Engineer: A valine on one of the target's helices lies against several binder side chains at once. The target is an acyl dehydratase from Burkholderiales, and the binder is a 64-residue minibinder with three helices.

The target sequence is: MSQSTLIEMPVADLNTLTPGGYFWEDLPVGFKYQTASRTITETDVVAFATLTGDLNRAHVDEEAARNGPFGRRIAHGQLVVSYMAGLNTRTVVNQLLEPSMLALLGTECRFLRPTFIGDTITVNIEVVEARPSSKPDRGIVKFRRNAVSQRGEVLVECMVSMMFKRKEVK

The starting binder is: MDVEAALPDGTPEQQLALRRLFALLRRELGGDEEMAVKMARHIVERSPDASAEALERRFLPDAR

This is the structural model for those sequences.
Amino acid sequence: MSQSTLIEMPVADLNTLTPGGYFWEDLPVGFKYQTASRTITETDVVAFATLTGDLNRAHVDEEAARNGPFGRRIAHGQLVVSYMAGLNTRTVVNQLLEPSMLALLGTECRFLRPTFIGDTITVNIEVVEARPSSKPDRGIVKFRRNAVSQRGEVLVECMVSMMFKRKEVK
Amino acid sequence: MDVEAALPDGTPEQQLALRRLFALLRRELGGDEEMAVKMARHIVERSPDASAEALERRFLPDAR
């Protein structure tokens, strides 16, 4: 029988959340926020390798990695980038912006240090550029996202450009 | 900070929601209490029929 994990309480309340949203014009350049943390597990790395087909030995072969430059398996850089995006989606800031979000325009990432299985990342996010686009109904925001480990090190830095609808005037 | 002052005519349920959202946002915004209150108020004002629990569930990152 259904072991319902459904929250019994009102779905309609959830559907009315953030009907107007928050617009990029409401976030000044220099605005900063931080995600929750996530531990990168062996399961994450194996699943990502399988999903993407990136089976390079540095990620999936502990014996090979032990003899490699980092002494143990490392997570894919792209896994970390993907998880940074996922952590961002769970922030209140992103949830308020999501109704106005139109497109991811670009991502430029620098892989500064290896991410090991067992590392816990938290993402620090800053608005570094915000401007109207050439189209009259939208703007472009550039975010710097830094994945920081439990050691206090920045592991991955991504510059992410997103397009948003403009706040409706009147 | 007196968070309740941001919504002085709020019901007890709205005041509870405001306090909980403020705590979450204060952490998320690195201690920027002014912006945290502003965003928390924005959410509560636009969700007049939502319980504090429903709003917390919507925005709590580890709710599952």

Analyst: That valine is V92, with the target's V93, Q95 and L96 close by. Every structure here is computed, and every verdict on binding rests on a predicted interface, with nothing measured. Each step is compared with the template, the best design so far.

Engineer: The first step is A54->G with F59->M, both in binder helix 3. A54 grazes the target's D13 and L14, and F59 rests on its V92 and Q95. Does affinity improve?

Analyst: No, predicted affinity drops, and the variant has no reliable placement on the target. Glycine may loosen the helix, while methionine gives up a rigid ring.

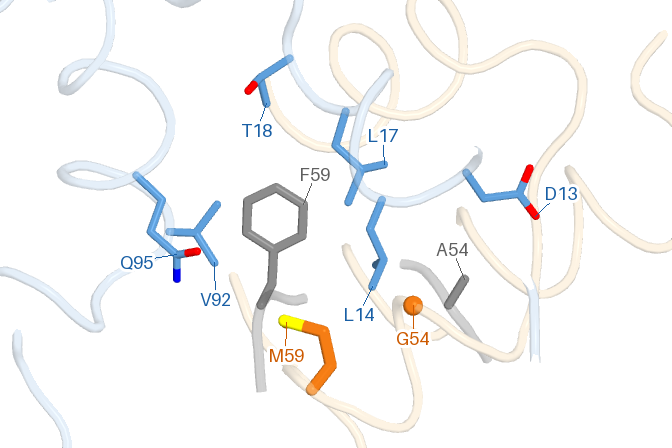
F59->M and A54->G near target D13, L14, V92 and Q95, with old side chains gray, new ones orange and target residues blue. In every panel, a dashed line is a polar contact in that particular model; the description keeps to bonds found in a majority of the models.

Engineer: Next come E28->R and D49->E. Binder E28, in helix 1, shares a backbone hydrogen bond with target Q34, lies against T91 and V92, and hydrogen-bonds to the backbone of V92 and V93. D49, in a loop, has no lasting contact. Does this cost us binding?

Analyst: Yes, predicted binding falls. R28 keeps the Q34 bond but leaves the V92 region for the target's T35 and A36, while E49 reaches its T16. The new contacts may not repay those lost, though either substitution could be responsible.

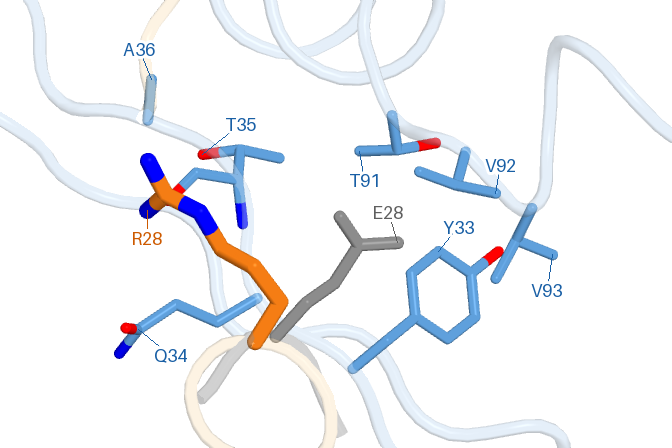
E28->R with target Q34, T35, A36, T91, V92 and V93.

Engineer: Binder M39, in helix 2, nestles among target Y22, F31, V93 and L96, and loop residue S47 brushes target L17. How do M39->F and S47->A compare with the template?

Analyst: They are predicted to bind worse. F39 touches only the target's F31, and A47 has no steady partner. A stiff ring may follow this hydrophobic surface less well than flexible methionine.

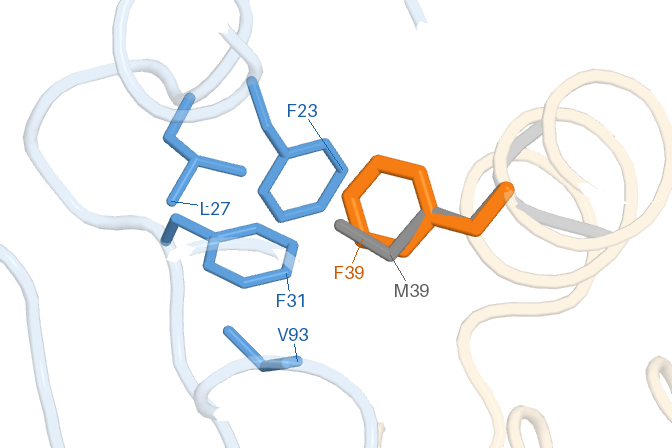
M39->F with target F23, L27, F31 and V93.

Engineer: Take E28->L with K38->R. E28 has its hydrogen bonds to target Q34, V92 and V93, and K38, in helix 2, just reaches target Y22. Is affinity any higher?

Analyst: No, computed affinity is lower, with no dependable binding geometry. Leucine's side chain cannot hydrogen-bond, but this pair doesn't establish that as the cause.

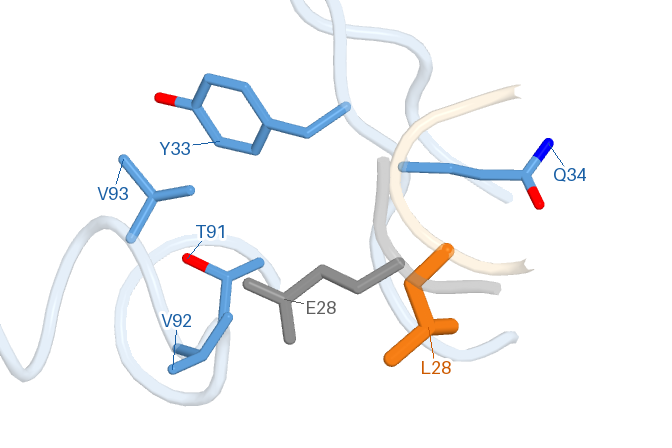
E28->L with target Q34, T91, V92 and V93.

Engineer: Binder L25, in helix 1, leans on target V92. R58, in helix 3, lies along target L14 and L17 and hydrogen-bonds to Q95. Is there a price for L25->F with R58->Q?

Analyst: Yes, expected binding weakens and the docking becomes uncertain. Arginine offers both a long nonpolar stem and a polar tip, which shorter glutamine may not match. Phenylalanine could also crowd V92.

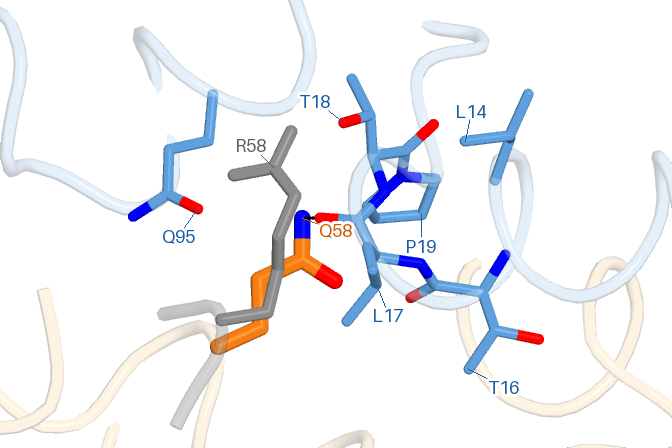
R58->Q with target L14, L17 and Q95.

Engineer: Where do M39->L and S47->F leave us? M39 sits in the target's Y22, F31, V93 and L96 cluster, and S47 is at the edge of its L17.

Analyst: Below the template in predicted binding. L39 keeps target Y22 and L96 but loses F31 and V93. F47 settles on target L17 and T18, while binder L55 loses L17, so one contact may simply displace another.

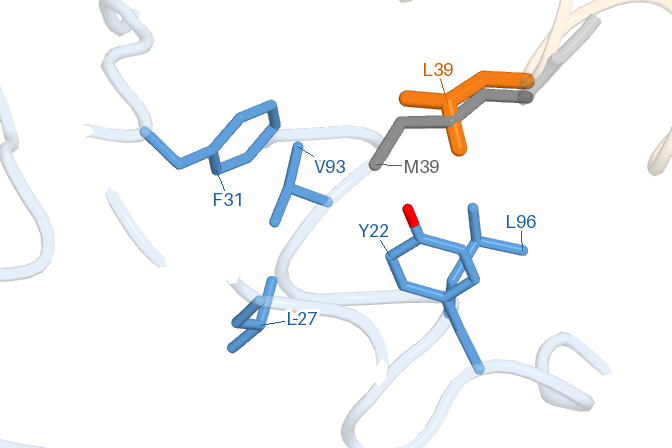
M39->L with target Y22, F31, V93 and L96.

Engineer: Does D49->K with F59->A raise affinity? D49 has no stable partner, and F59 covers target V92 and Q95.

Analyst: No, modelled affinity declines, and no convincing complex emerges. Removing the ring probably leaves that surface uncovered, although the charge reversal at binder position 49 may contribute.

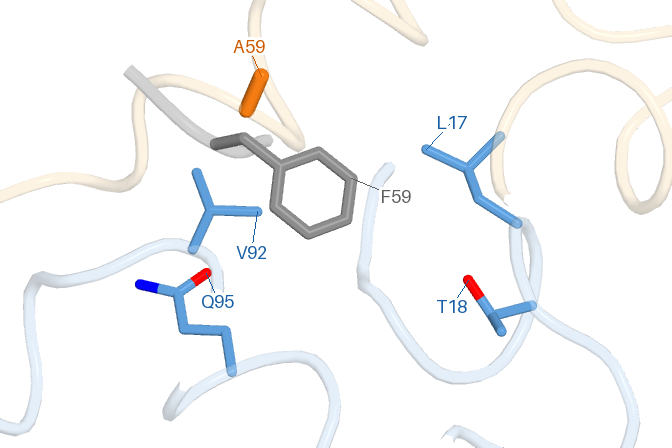
F59->A with target V92 and Q95.

Engineer: Now L25->E and R57->Y. L25 contacts target V92, and R57, in helix 3, skims target M9. Do we give up any binding?

Analyst: Yes, the predicted loss is large, and the binder's position is unresolved. Burying a carboxylate against valine would be costly, which makes E25 the likelier cause.

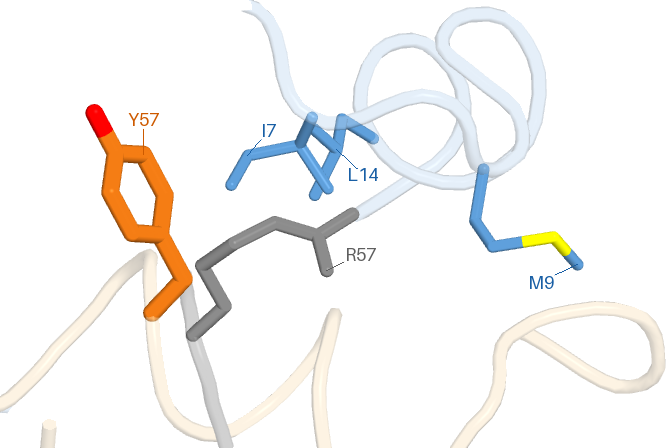
R57->Y with target I7, M9 and L14, the variant overlaid on the template's pose.

Engineer: Binder L29, in helix 1, meets target F31, and I43, in helix 2, meets target L96. How does L29->Y with I43->V fare?

Analyst: It is predicted to bind far worse, without a trustworthy pose. Tyrosine adds bulk and a hydroxyl, while valine shortens the reach and is less suited to a helix. Either could upset the packing.

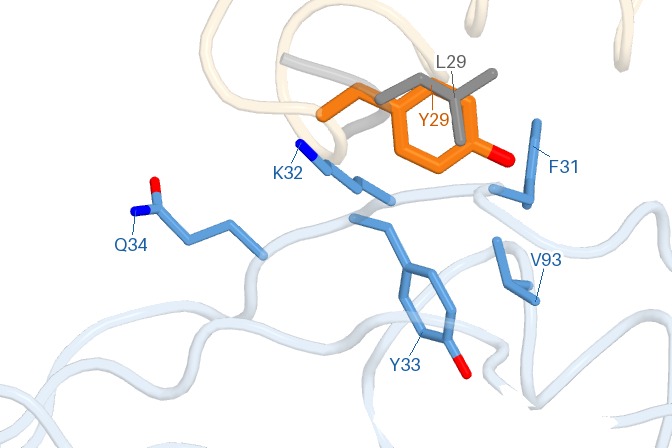
L29->Y with target F31, K32, Y33, Q34 and V93.

Engineer: Binder G30, in the loop after helix 1, has no persistent contact, and A54 only grazes target D13 and L14. Does affinity rise with G30->M and A54->L?

Analyst: Yes, predicted affinity improves greatly, and this becomes the template. M30 lies along the target's strand at K32, Y33 and Q34, while L54 fits against its A12, D13, L14 and L17. Both seem to bury surface that the small residues left open, though their shares can't be separated.

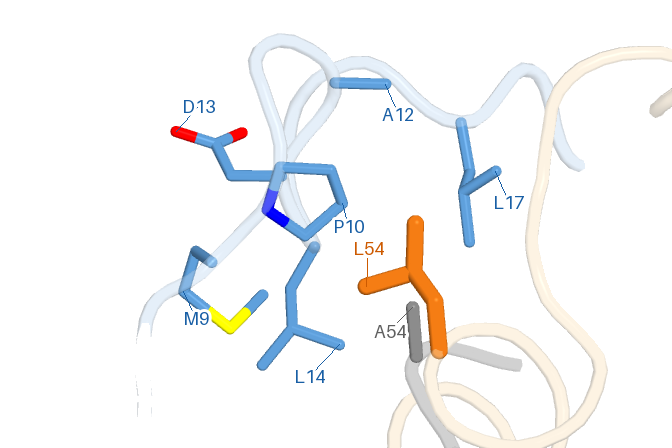
A54->L with target A12, D13, L14 and L17.

Engineer: On that template, does E28->K with R64->H cost anything? E28 still engages target Q34, T91, V92 and V93, while R64, at the binder's tail, holds nothing steadily.

Analyst: No cost; predicted binding holds about level, so the template stays. K28 keeps only the backbone bond to target Q34, and H64 remains unengaged. Binder M39 and L60 pick up target V92, perhaps compensating, although M39 loses F31 and V93. Glutamate's side-chain bonds therefore appear dispensable here.

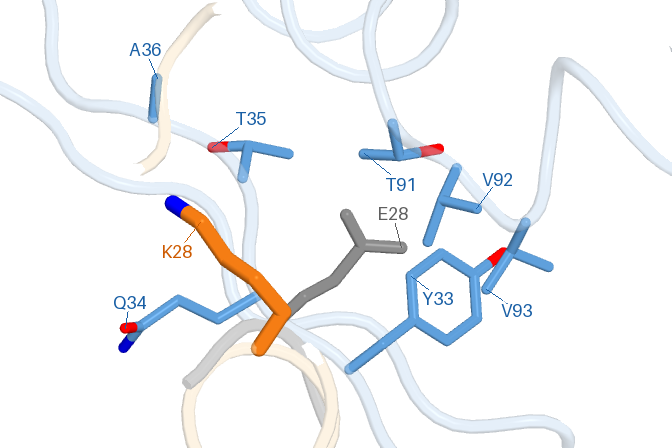
E28->K with target Q34, T91, V92 and V93.

Engineer: How does E28->N with M39->R compare? E28 bridges target Q34 and the V92 region, and M39 occupies the hydrophobic cluster around target L96.

Analyst: Its computed binding is far worse, and it has no credible docking. Since position 28 can tolerate a change, I suspect the charge that R39 brings into nonpolar surroundings, though asparagine isn't cleared.

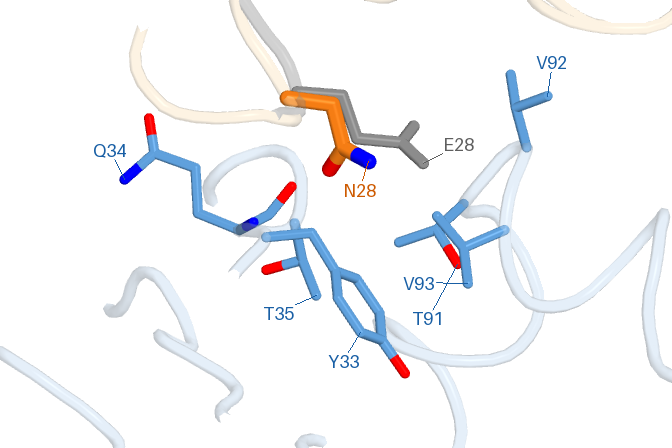
E28->N with target Q34, T91, V92 and V93, the variant overlaid on the template's pose.

Engineer: Try E28->M and M39->F, starting from those same contacts. Does affinity benefit?

Analyst: No, predicted affinity drops. M28 retains just the backbone bond to target Q34. This time F39 touches target Y22, L27, F31, V92, V93 and L96, but binder L24, I43 and F59 lose their packing on V92, L96 and Q95, respectively. The ring may gain at its neighbors' expense, though the contacts don't settle it.

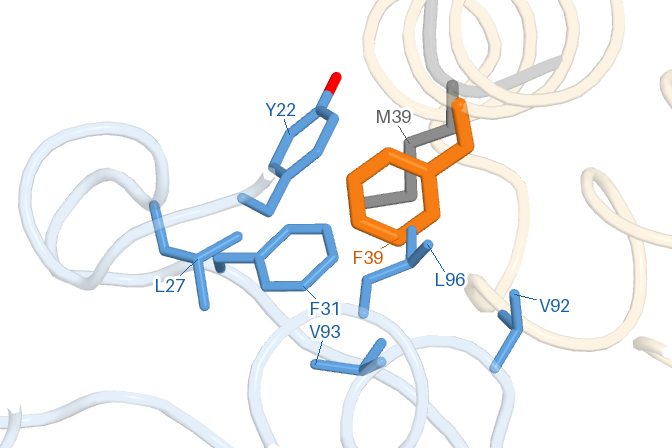
M39->F with target Y22, L27, F31, V92, V93 and L96.

Engineer: In helix 3, L55 sits on target L17, and R57 now brushes target L14. Do L55->A and R57->F sacrifice binding?

Analyst: Yes, modelled binding falls sharply, and the binder shifts. A55 has no steady contact, F57 lands on target V92 and Q95, and binder M39 loses target V93 and L96. Losing the leucine or accommodating the new ring could have dislodged the helix.

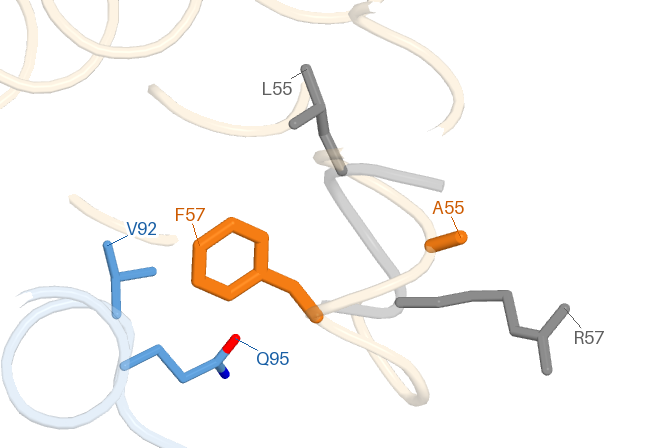
R57->F and L55->A, with target V92 and Q95.

Engineer: Binder H42, in helix 2, hydrogen-bonds to the backbone of target G20 and lies against G21 and Y22. F59 is on target V92 and Q95. How do H42->E and F59->Y measure up?

Analyst: They are expected to bind far worse. E42 keeps only target Y22, and binder M39 loses target F31 and L96. Y59 retains the old contacts, adding L96 and a backbone bond to Q95. That points toward position 42, since glutamate cannot donate a hydrogen bond as histidine can, but the tyrosine may also matter.

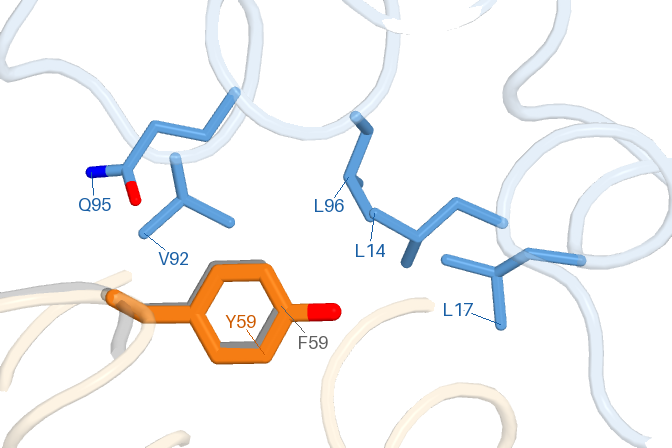
F59->Y with target V92, Q95 and L96.

Engineer: In the binder's tail, L60 has no regular contact, and P61 makes a backbone hydrogen bond to target R90. Does L60->F with P61->R strengthen binding?

Analyst: Yes, predicted affinity improves, and both substitutions are kept. F60 reaches target V92, and binder F59 gains a backbone bond to Q95, although binder L24 and I43 lose their contacts. R61 puts a positive charge near the target's positive R90, which should be unfavorable, so the added ring is the more plausible source of the gain.

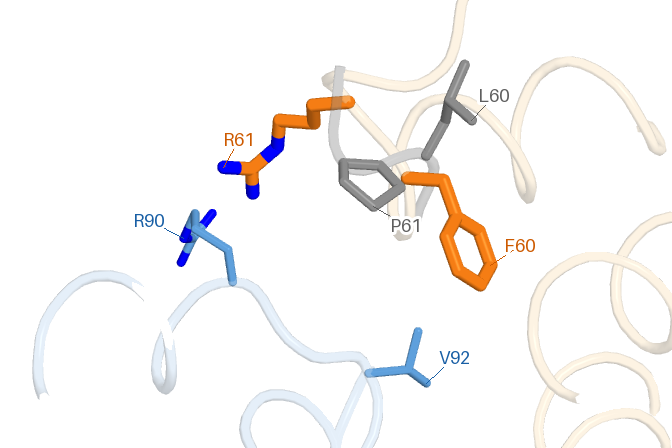
P61->R and L60->F with target R90 and V92.

Engineer: Which design is best overall?

Analyst: The one carrying G30->M, A54->L, L60->F and P61->R. It is predicted to bind far better than the start, with a confidently modelled interface.

Its sequence is: MDVEAALPDGTPEQQLALRRLFALLRRELMGDEEMAVKMARHIVERSPDASAELLERRFFRDAR

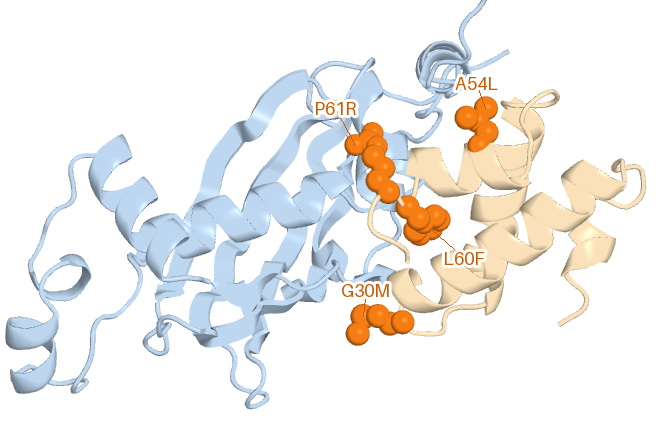
The whole final complex, with the target pale blue, the binder pale orange and side chains that differ from the start as orange spheres.

Engineer: What does this target want from a binder?

Analyst: The predictions favor broad hydrophobic coverage, bearing in mind that every substitution comes paired. Binder L25, F59 and F60 surround target V92. L29 and M35 cover target F31, flexible M39 fits among target Y22, V93 and L96, and M30 follows the target strand from K32 to Q34. Binder L54, L55 and the stem of R58 cover the patch around target L14 and L17.

They also favor hydrogen-bond donors, with binder H42 and R46 facing the target backbone around G20, and R58 reaching target Q95. At binder position 28, glutamate and lysine both appear workable, and both keep the backbone bond to target Q34.

The pairs to avoid, by these predictions, put charge at binder positions 25 or 39, put glutamate at 42, shrink 55 or 59, or add a ring at 25, 29 or 39. The gains come where small or idle side chains at the rim give way to larger nonpolar ones, with the existing core residues left in place.